The target is 8-oxo-dGTP diphosphatase from Alicyclobacillus macrosporangiidus: MAYALILDEKAQSVLMVQNADNASWTLPGGAVELGETLDRAVVREVYEETGLRIHVGRLVSVHERLWESRQEHVLFFTFTAEILGGEPRIMCPEEISAVEWVSISLANEYLSYHPGGVEALLHAGCPYVDESNME

The starting binder is a nanobody (VHH) of 115 residues: QVQLQESGGGLVQPGGSLRLSCAASGSDFGKLYFGWYRQPPGKQREWVATISTKGNTLYADSVKGRFAISRDNAKNTVYLQMNDLKPEDTAVYYCNANEGEDSSWGQGTQVTVSS

Co-folded model of the target and the binder:
């Protein structure tokens, strides 16, 4: 799973999406497809959900969930991203029921699995390297 | 599984007010996120408002300033106060409760705004 942390120009709100099936609020993003790098997955998912074109920045978080009852092991990668173009809108209404700028305070509640919230993520980072593009 | 029962719908004139209630049972109310949704005649269900476990709120642009979502954790009840109602607010209103990826829906309550 790969997600984009996108802030508005004033750095007061985070772009979030509501999933139509369970009404949960998440960062825009989703599953990485076979043969796809994490950064390309983020670009694709953000466009498919919101219509935004983005530049992917730093990798700021990796979190992990082990669901033994479902026999699932999921890694979640969160990147900073900047909007290159477009206006946020619902592009896939069968999957996304809302696209909204959410205050950092409320975003921190939906993103409670990130210690220190959005502010900590903005100050975090480690190198992300796509070796296939290192020519 | 959480069980949800909406009430408070009815017929009201334009400019009027209604308060919808959503009674929740069968789960830990304090850990649930709640939302109100509506399905206008012949249209898809649309999101109206959300309230977090801490009481923080978010509203769709079409209802912002007119509707207020609230929760009473002592009564296990969520409310939607609807003011300055318009004919386009006519819909079946649904309550949704969410805990992560698990969600439950109520049966809906009809709101009709007509002169």
């Amino acid at each position: 799973m790969a997600y984009a942390l996108i802030l508005d120009e004033k750095a007061q709100s985070v772009l979030m999406v509501q999933n139509a099936d369970n009404a949960s609020w998440t960062l825009p993003g989703g599953a990485v497809e076979l043969g796809e790098t994490l950064d390309r997955a983020v670009v694709r998912e953000v466009y498919e959900e919101t219509g935004l074109r983005i530049h992917v920045g730093r990798l700021v978080s990796v979190h992990e969930r082990l669901w033994e009852s479902r026999q699932e092991h999921v890694l979640f990668f969160t990147f900073t991203a900047e909007i290159l173009g477009g206006e946020p809108r619902i592009m896939c209404p069968e999957e996304i029921s809302a696209v909204e700028w959410v205050s950092i305070s409320l975003a921190n509640e939906y993103l409670s699995y990130h210690p220190g919230g959005v502010e900590a993520l903005l100050h975090a980072g480690c190198p992300y390297v796509d070796e296939s593009n290192m020519e | 599984q959480v069980q949800l029962q909406e009430s408070g719908g009815g017929l009201v004139q334009p400019g009027g007010s209604l308060r919808l209630s959503c009674a929740a049972s069968g789960s830990d109310f304090g850990k649930l996120y709640f939302g109100w949704y509506r399905q206008p005649p012949g249209k898809q269900r649309e999101w109206v408002a959300t309230i977090s476990t801490k009481g923080n709120t978010l509203y769709a642009d079409s209802v912002k300033g007119r509707f207020a979502i609230s929760r009473d954790n002592a009564k296990n009840t969520v409310y939607l106060q609807m003011n300055d109602l318009k004919p386009e607010d006519t819909a079946v209103y649904y309550c949704n409760a969410n805990e992560g990826e698990d969600s439950s829906w109520g049966q809906g309550t009809q709101v009709t705004v007509s002169s």

The site spans a target loop around Asn22, strands carrying Gln18, Ala23, Trp25 and Glu100, and a helix bearing Leu106, Glu109 and Tyr110. The binder's CDR1 and CDR2 meet the helix, its framework residues Tyr37 and Trp47 lie against the strands, and its CDR3 reaches the loop. Numbering runs sequentially along each chain, without an antibody scheme.

All structures and binding outcomes here are computed, and none comes from an experiment. Each design is made from the best one so far, called the template.

Leu58→Ile in the binder produces looser predicted binding than the starting template. In CDR2, Leu58 rests against target Trp25 and Glu100. Isoleucine keeps Glu100 and reaches Val102 and Leu106, but loses Trp25. The two side chains are equal in size, so shape is the likely issue: branching nearer the backbone seems to sacrifice a useful fit against the tryptophan ring. Leu58 stays.

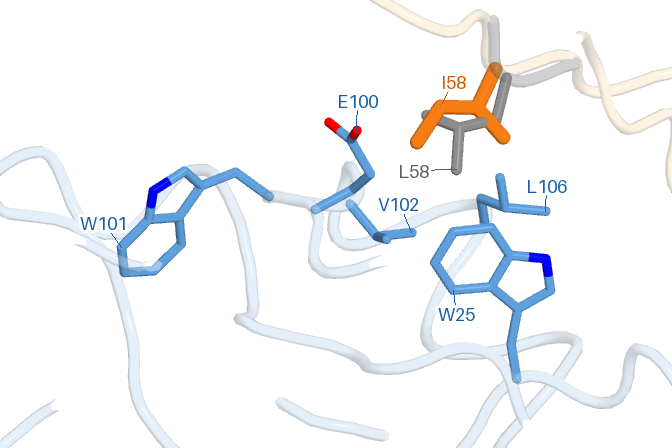
Leu58→Ile, with the old side chain in gray, the new one in orange, and target residues including Trp25, Glu100, Val102 and Leu106 in blue. Throughout, dashed lines are the polar contacts of just the one model drawn; the text goes by what most predictions agree on, which may be fewer bonds.

In comparison to the template, the binder carrying Asn98→Tyr shows a loss of predicted affinity. The amide of Asn98, in CDR3, hydrogen-bonds to the backbone of target Asn22. Tyrosine gives up that bond and lies against Ala23 and Ser24 instead. This stretch of target backbone appears better served by a compact polar partner than by a bulky ring, and the mutation is dropped.

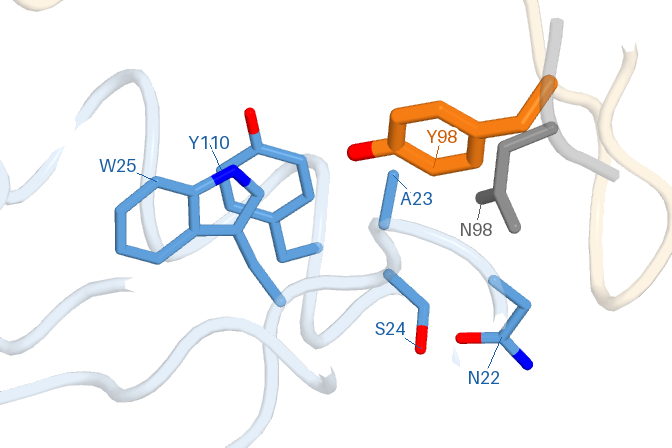
Asn98→Tyr beside target Asn22, Ala23 and Ser24.

When Ser103→Pro is introduced into the template, modelled binding is weakened. Both residues touch target Asn22, so the contacts do not explain the loss. Proline removes a backbone NH and restricts the chain, which may not suit this part of CDR3. Serine is retained.

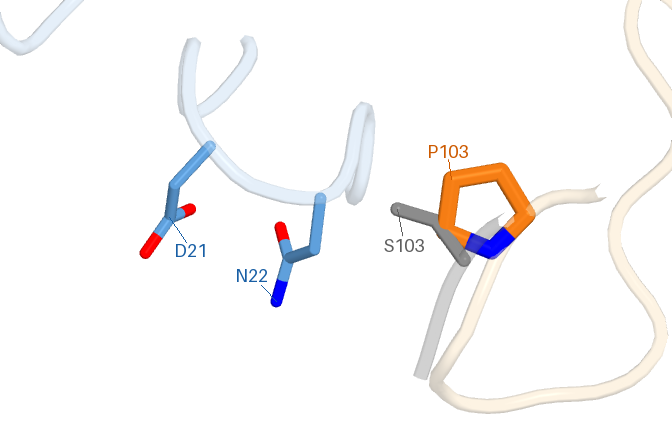
Ser103→Pro with target Asp21 and Asn22.

The prediction for Tyr33→Phe suggests better binding to the target. In CDR1, Tyr33 sits against target Tyr110 and hydrogen-bonds to the backbone of Glu109. Phenylalanine lacks the hydroxyl, and its ring packs against both residues. A polar group must shed water to enter an interface, and this hydrogen bond may not have repaid that cost. Phe33 joins the template.

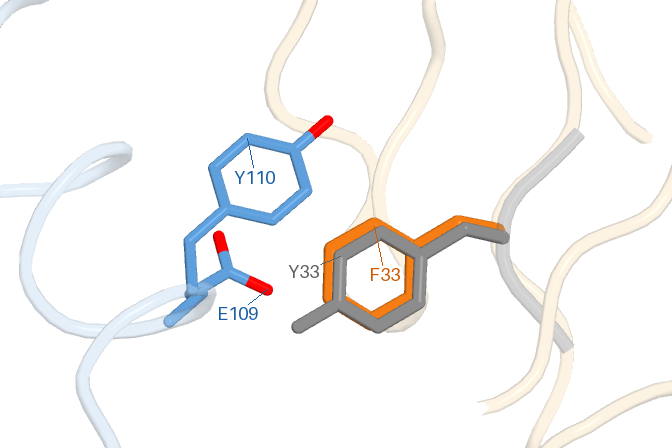
Tyr33→Phe next to target Glu109 and Tyr110.

Asn96→Tyr and Glu99→Leu, made together in CDR3, produce tighter predicted binding than the template. Asn96 only grazes target Asn22 and Ala23, whereas tyrosine lies against Ala23 and hydrogen-bonds to Gln18. Position 99 has no lasting target contact in either form. Elsewhere, binder Tyr37 gains packing and a hydrogen bond with target Ser97, and binder Asn98 gains a bond to the backbone of target Ala23. The contacts point toward the longer reach of tyrosine, though this design cannot separate the two mutations. Both are carried forward.

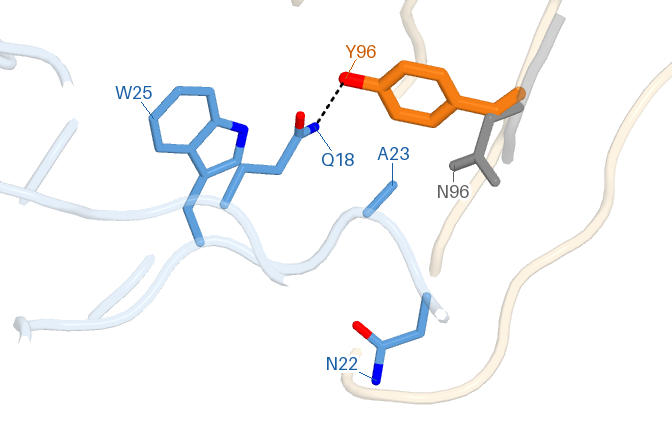
Asn96→Tyr among target Gln18, Asn22, Ala23 and Trp25.

Against this new template, the binder carrying Tyr96→Lys shows a large loss of computed affinity. Lysine still touches target Ala23 and finds a hydrogen bond to the Asn22 backbone, but the bond to Gln18 is gone. So are the recently gained contacts of binder Tyr37 and Asn98. A rigid ring with a polar tip plausibly supports this whole network in a way that a flexible, charged chain cannot. Tyr96 stays.

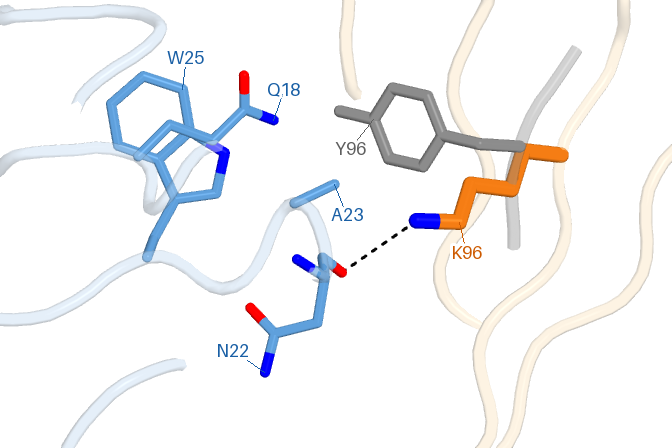
Tyr96→Lys with target Gln18, Asn22, Ala23 and Trp25.

When Leu99→Lys is introduced, predicted binding is left essentially unchanged. Neither side chain holds a steady contact with the target, which probably explains why a charge can replace a hydrocarbon here. The template keeps Leu99.

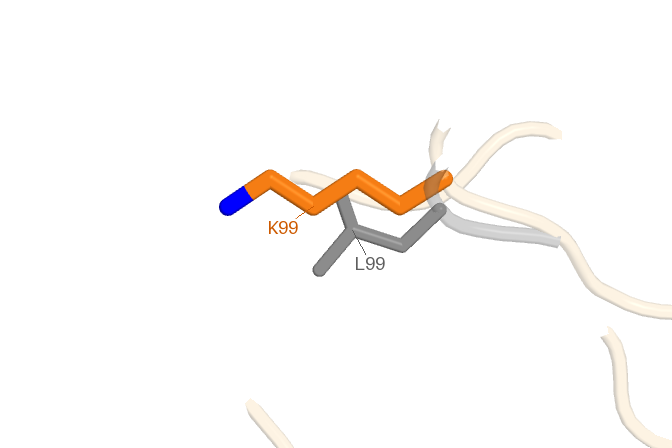
Leu99→Lys, with no target residue near enough to be drawn.

Modelling Thr53→Pro suggests better binding to the target. In the template, Thr53 of CDR2 hydrogen-bonds to target Glu109. Proline only brushes that residue, while binder Asn56 gains contact with target Ser105. One reading is that proline holds CDR2 in a shape that fits the helix, and that this outweighs the lost bond. Pro53 is adopted.

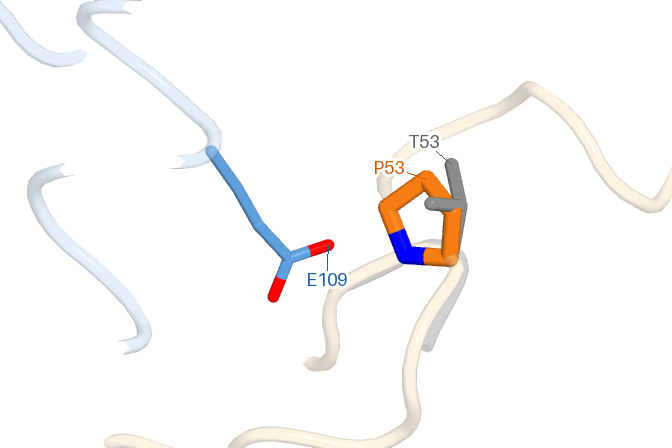
Thr53→Pro near target Glu109.

Phe33→Arg with Thr57→His, when compared with the template, produces much looser predicted binding. Arginine stays against target Tyr110 but exchanges packing on Glu109 for a bond to its backbone. Position 57 hardly reaches target Leu106 before or after, and binder Asn56 loses target Ser105. Putting a charge where a nonpolar ring sat is a plausible cause, but the histidine may share the blame. Neither mutation is kept.

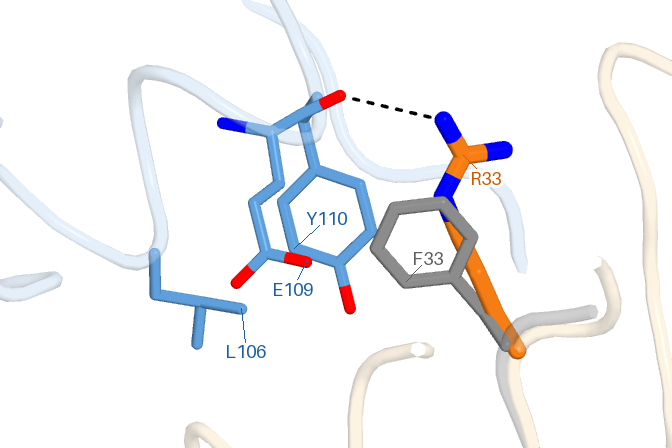
Phe33→Arg beside target Leu106, Glu109 and Tyr110.

Relative to the template, the design carrying Phe33→Val shows a loss of expected affinity. Valine touches target Tyr110 but no longer Glu109. Binder Asn56 also parts from target Ser105, and binder Asn98 loses its bonds to the target backbone at Asn22 and Ala23. The smaller side chain may leave a gap that lets the binder shift. Phe33 remains.

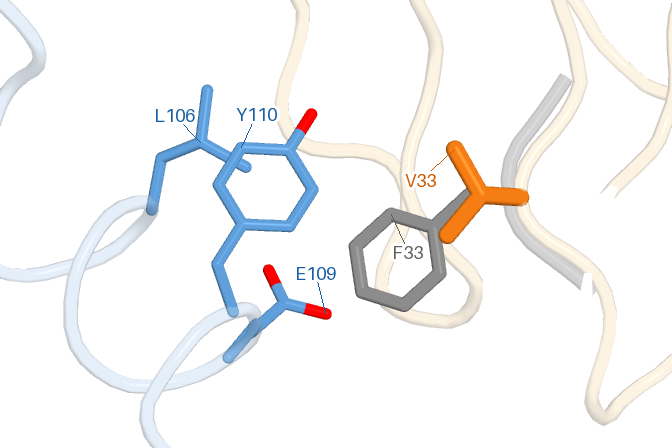
Phe33→Val with target Leu106, Glu109 and Tyr110.

When Glu101→Asp is introduced into the template, computed binding stays about the same. Glu101 of CDR3 forms a salt bridge with target Arg70, and the shorter aspartate pairs with Arg65 instead. A hydrogen bond from binder Arg45 to the backbone of target Ala20 is lost as well. One ion pair seems able to stand in for the other, and the template keeps Glu101.

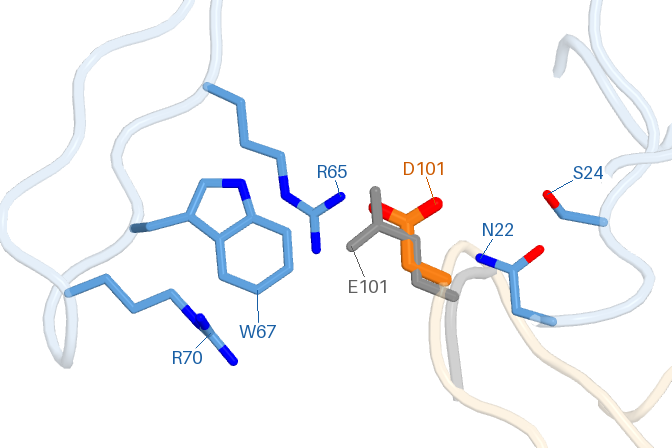
Glu101→Asp among target residues including Arg65, Trp67 and Arg70.

The prediction for Ser52→Ile suggests far poorer binding to the target. Ser52 of CDR2 hydrogen-bonds to target Glu109. With isoleucine the binder cannot be placed reliably, so there are no new contacts to interpret. A bulky nonpolar group would remove the bond and might crowd the glutamate. Serine stays.

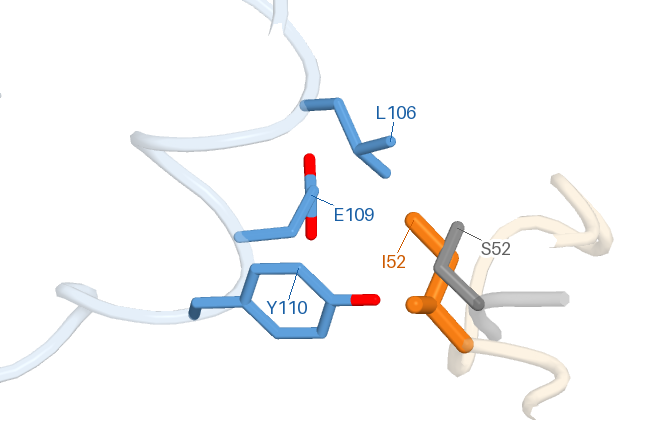
Ser52→Ile with target Leu106, Glu109 and Tyr110.

Phe33→Leu produces much looser modelled binding than the template. Like valine, leucine keeps target Tyr110 and loses Glu109. The contacts do not show why its penalty is larger, but the two results suggest that hydrophobicity is not enough and that a flat ring fits this part of the helix best. The template is unchanged.

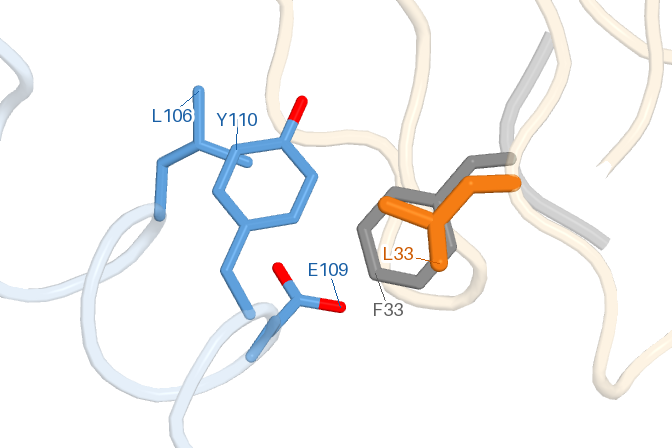
Phe33→Leu next to target Leu106, Glu109 and Tyr110.

In comparison to the template, the binder carrying Tyr59→Arg shows essentially no change in predicted affinity. Either residue only skims target Glu100. Arginine forms no salt bridge with it, so an opposite charge merely placed nearby seems to add little. Tyr59 is retained.

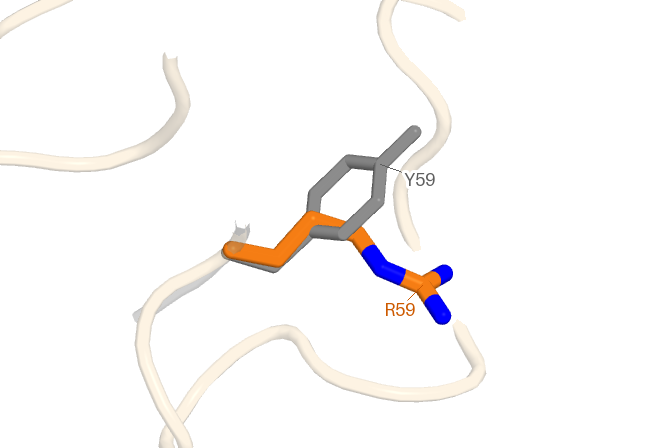
Tyr59→Arg, with no target residue close enough to appear.

When Pro53→Asn is introduced, predicted binding is greatly weakened. Both residues make only glancing contact with target Glu109, and the losses lie elsewhere. The backbone of binder Lys54 no longer bonds to target Glu109, binder Asn56 leaves target Ser105, and binder Arg45 loses its bond to target Ala20. This supports the inference that proline acts through loop shape, which neither threonine nor asparagine constrains as tightly. Pro53 stays.

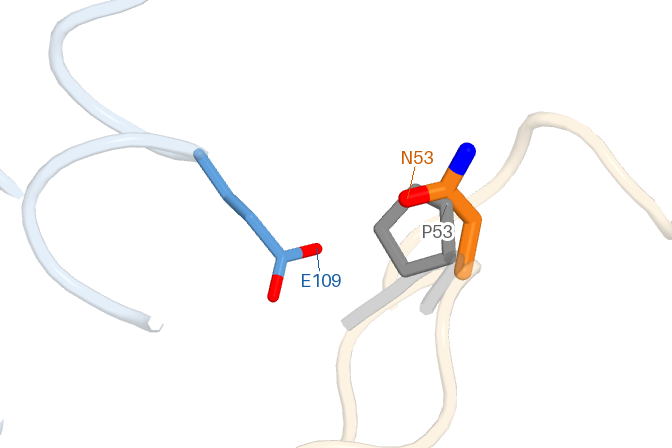
Pro53→Asn near target Glu109.

The best design overall carries Tyr33→Phe, Thr53→Pro, Asn96→Tyr and Glu99→Leu. Its interface is modelled with confidence, and it is predicted to bind far better than the starting nanobody.

Its sequence is: QVQLQESGGGLVQPGGSLRLSCAASGSDFGKLFFGWYRQPPGKQREWVATISPKGNTLYADSVKGRFAISRDNAKNTVYLQMNDLKPEDTAVYYCYANLGEDSSWGQGTQVTVSS

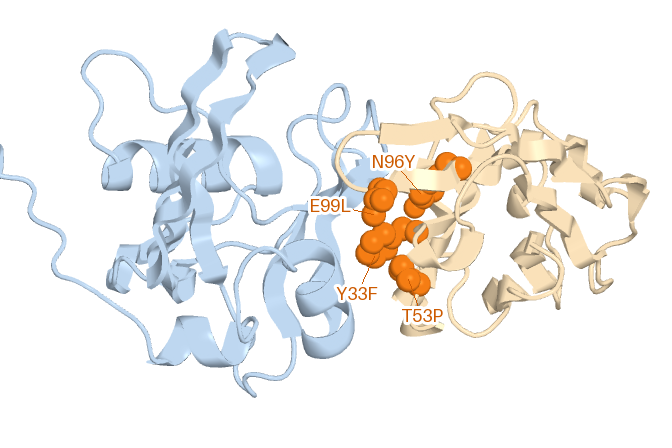
The whole final complex, with the target in pale blue, the binder in pale orange, and side chains that differ from the start as orange spheres.

At the target helix, the predictions favor a nonpolar aromatic ring at binder position 33, against target Glu109 and Tyr110. They also favor a CDR2 that surrounds that glutamate with hydrogen bonds from a small Ser52, the Lys54 backbone and Asn56, with Pro53 probably setting the shape. Over the strands, binder Trp47 and Leu58 cover target Trp25, while binder Tyr37 and Tyr96 offer hydroxyl-tipped rings to target Gln18. A compact amide at binder position 98 suits the target backbone at Asn22 and Ala23, and either acidic residue at 101 finds a target arginine.

Binder positions 59 and 99 tolerate the positive charges tried there. The predictions argue against aliphatic replacements at 33, isoleucine at 52 or 58, giving up proline at 53, lysine at 96, a bulky ring at 98 and proline at 103.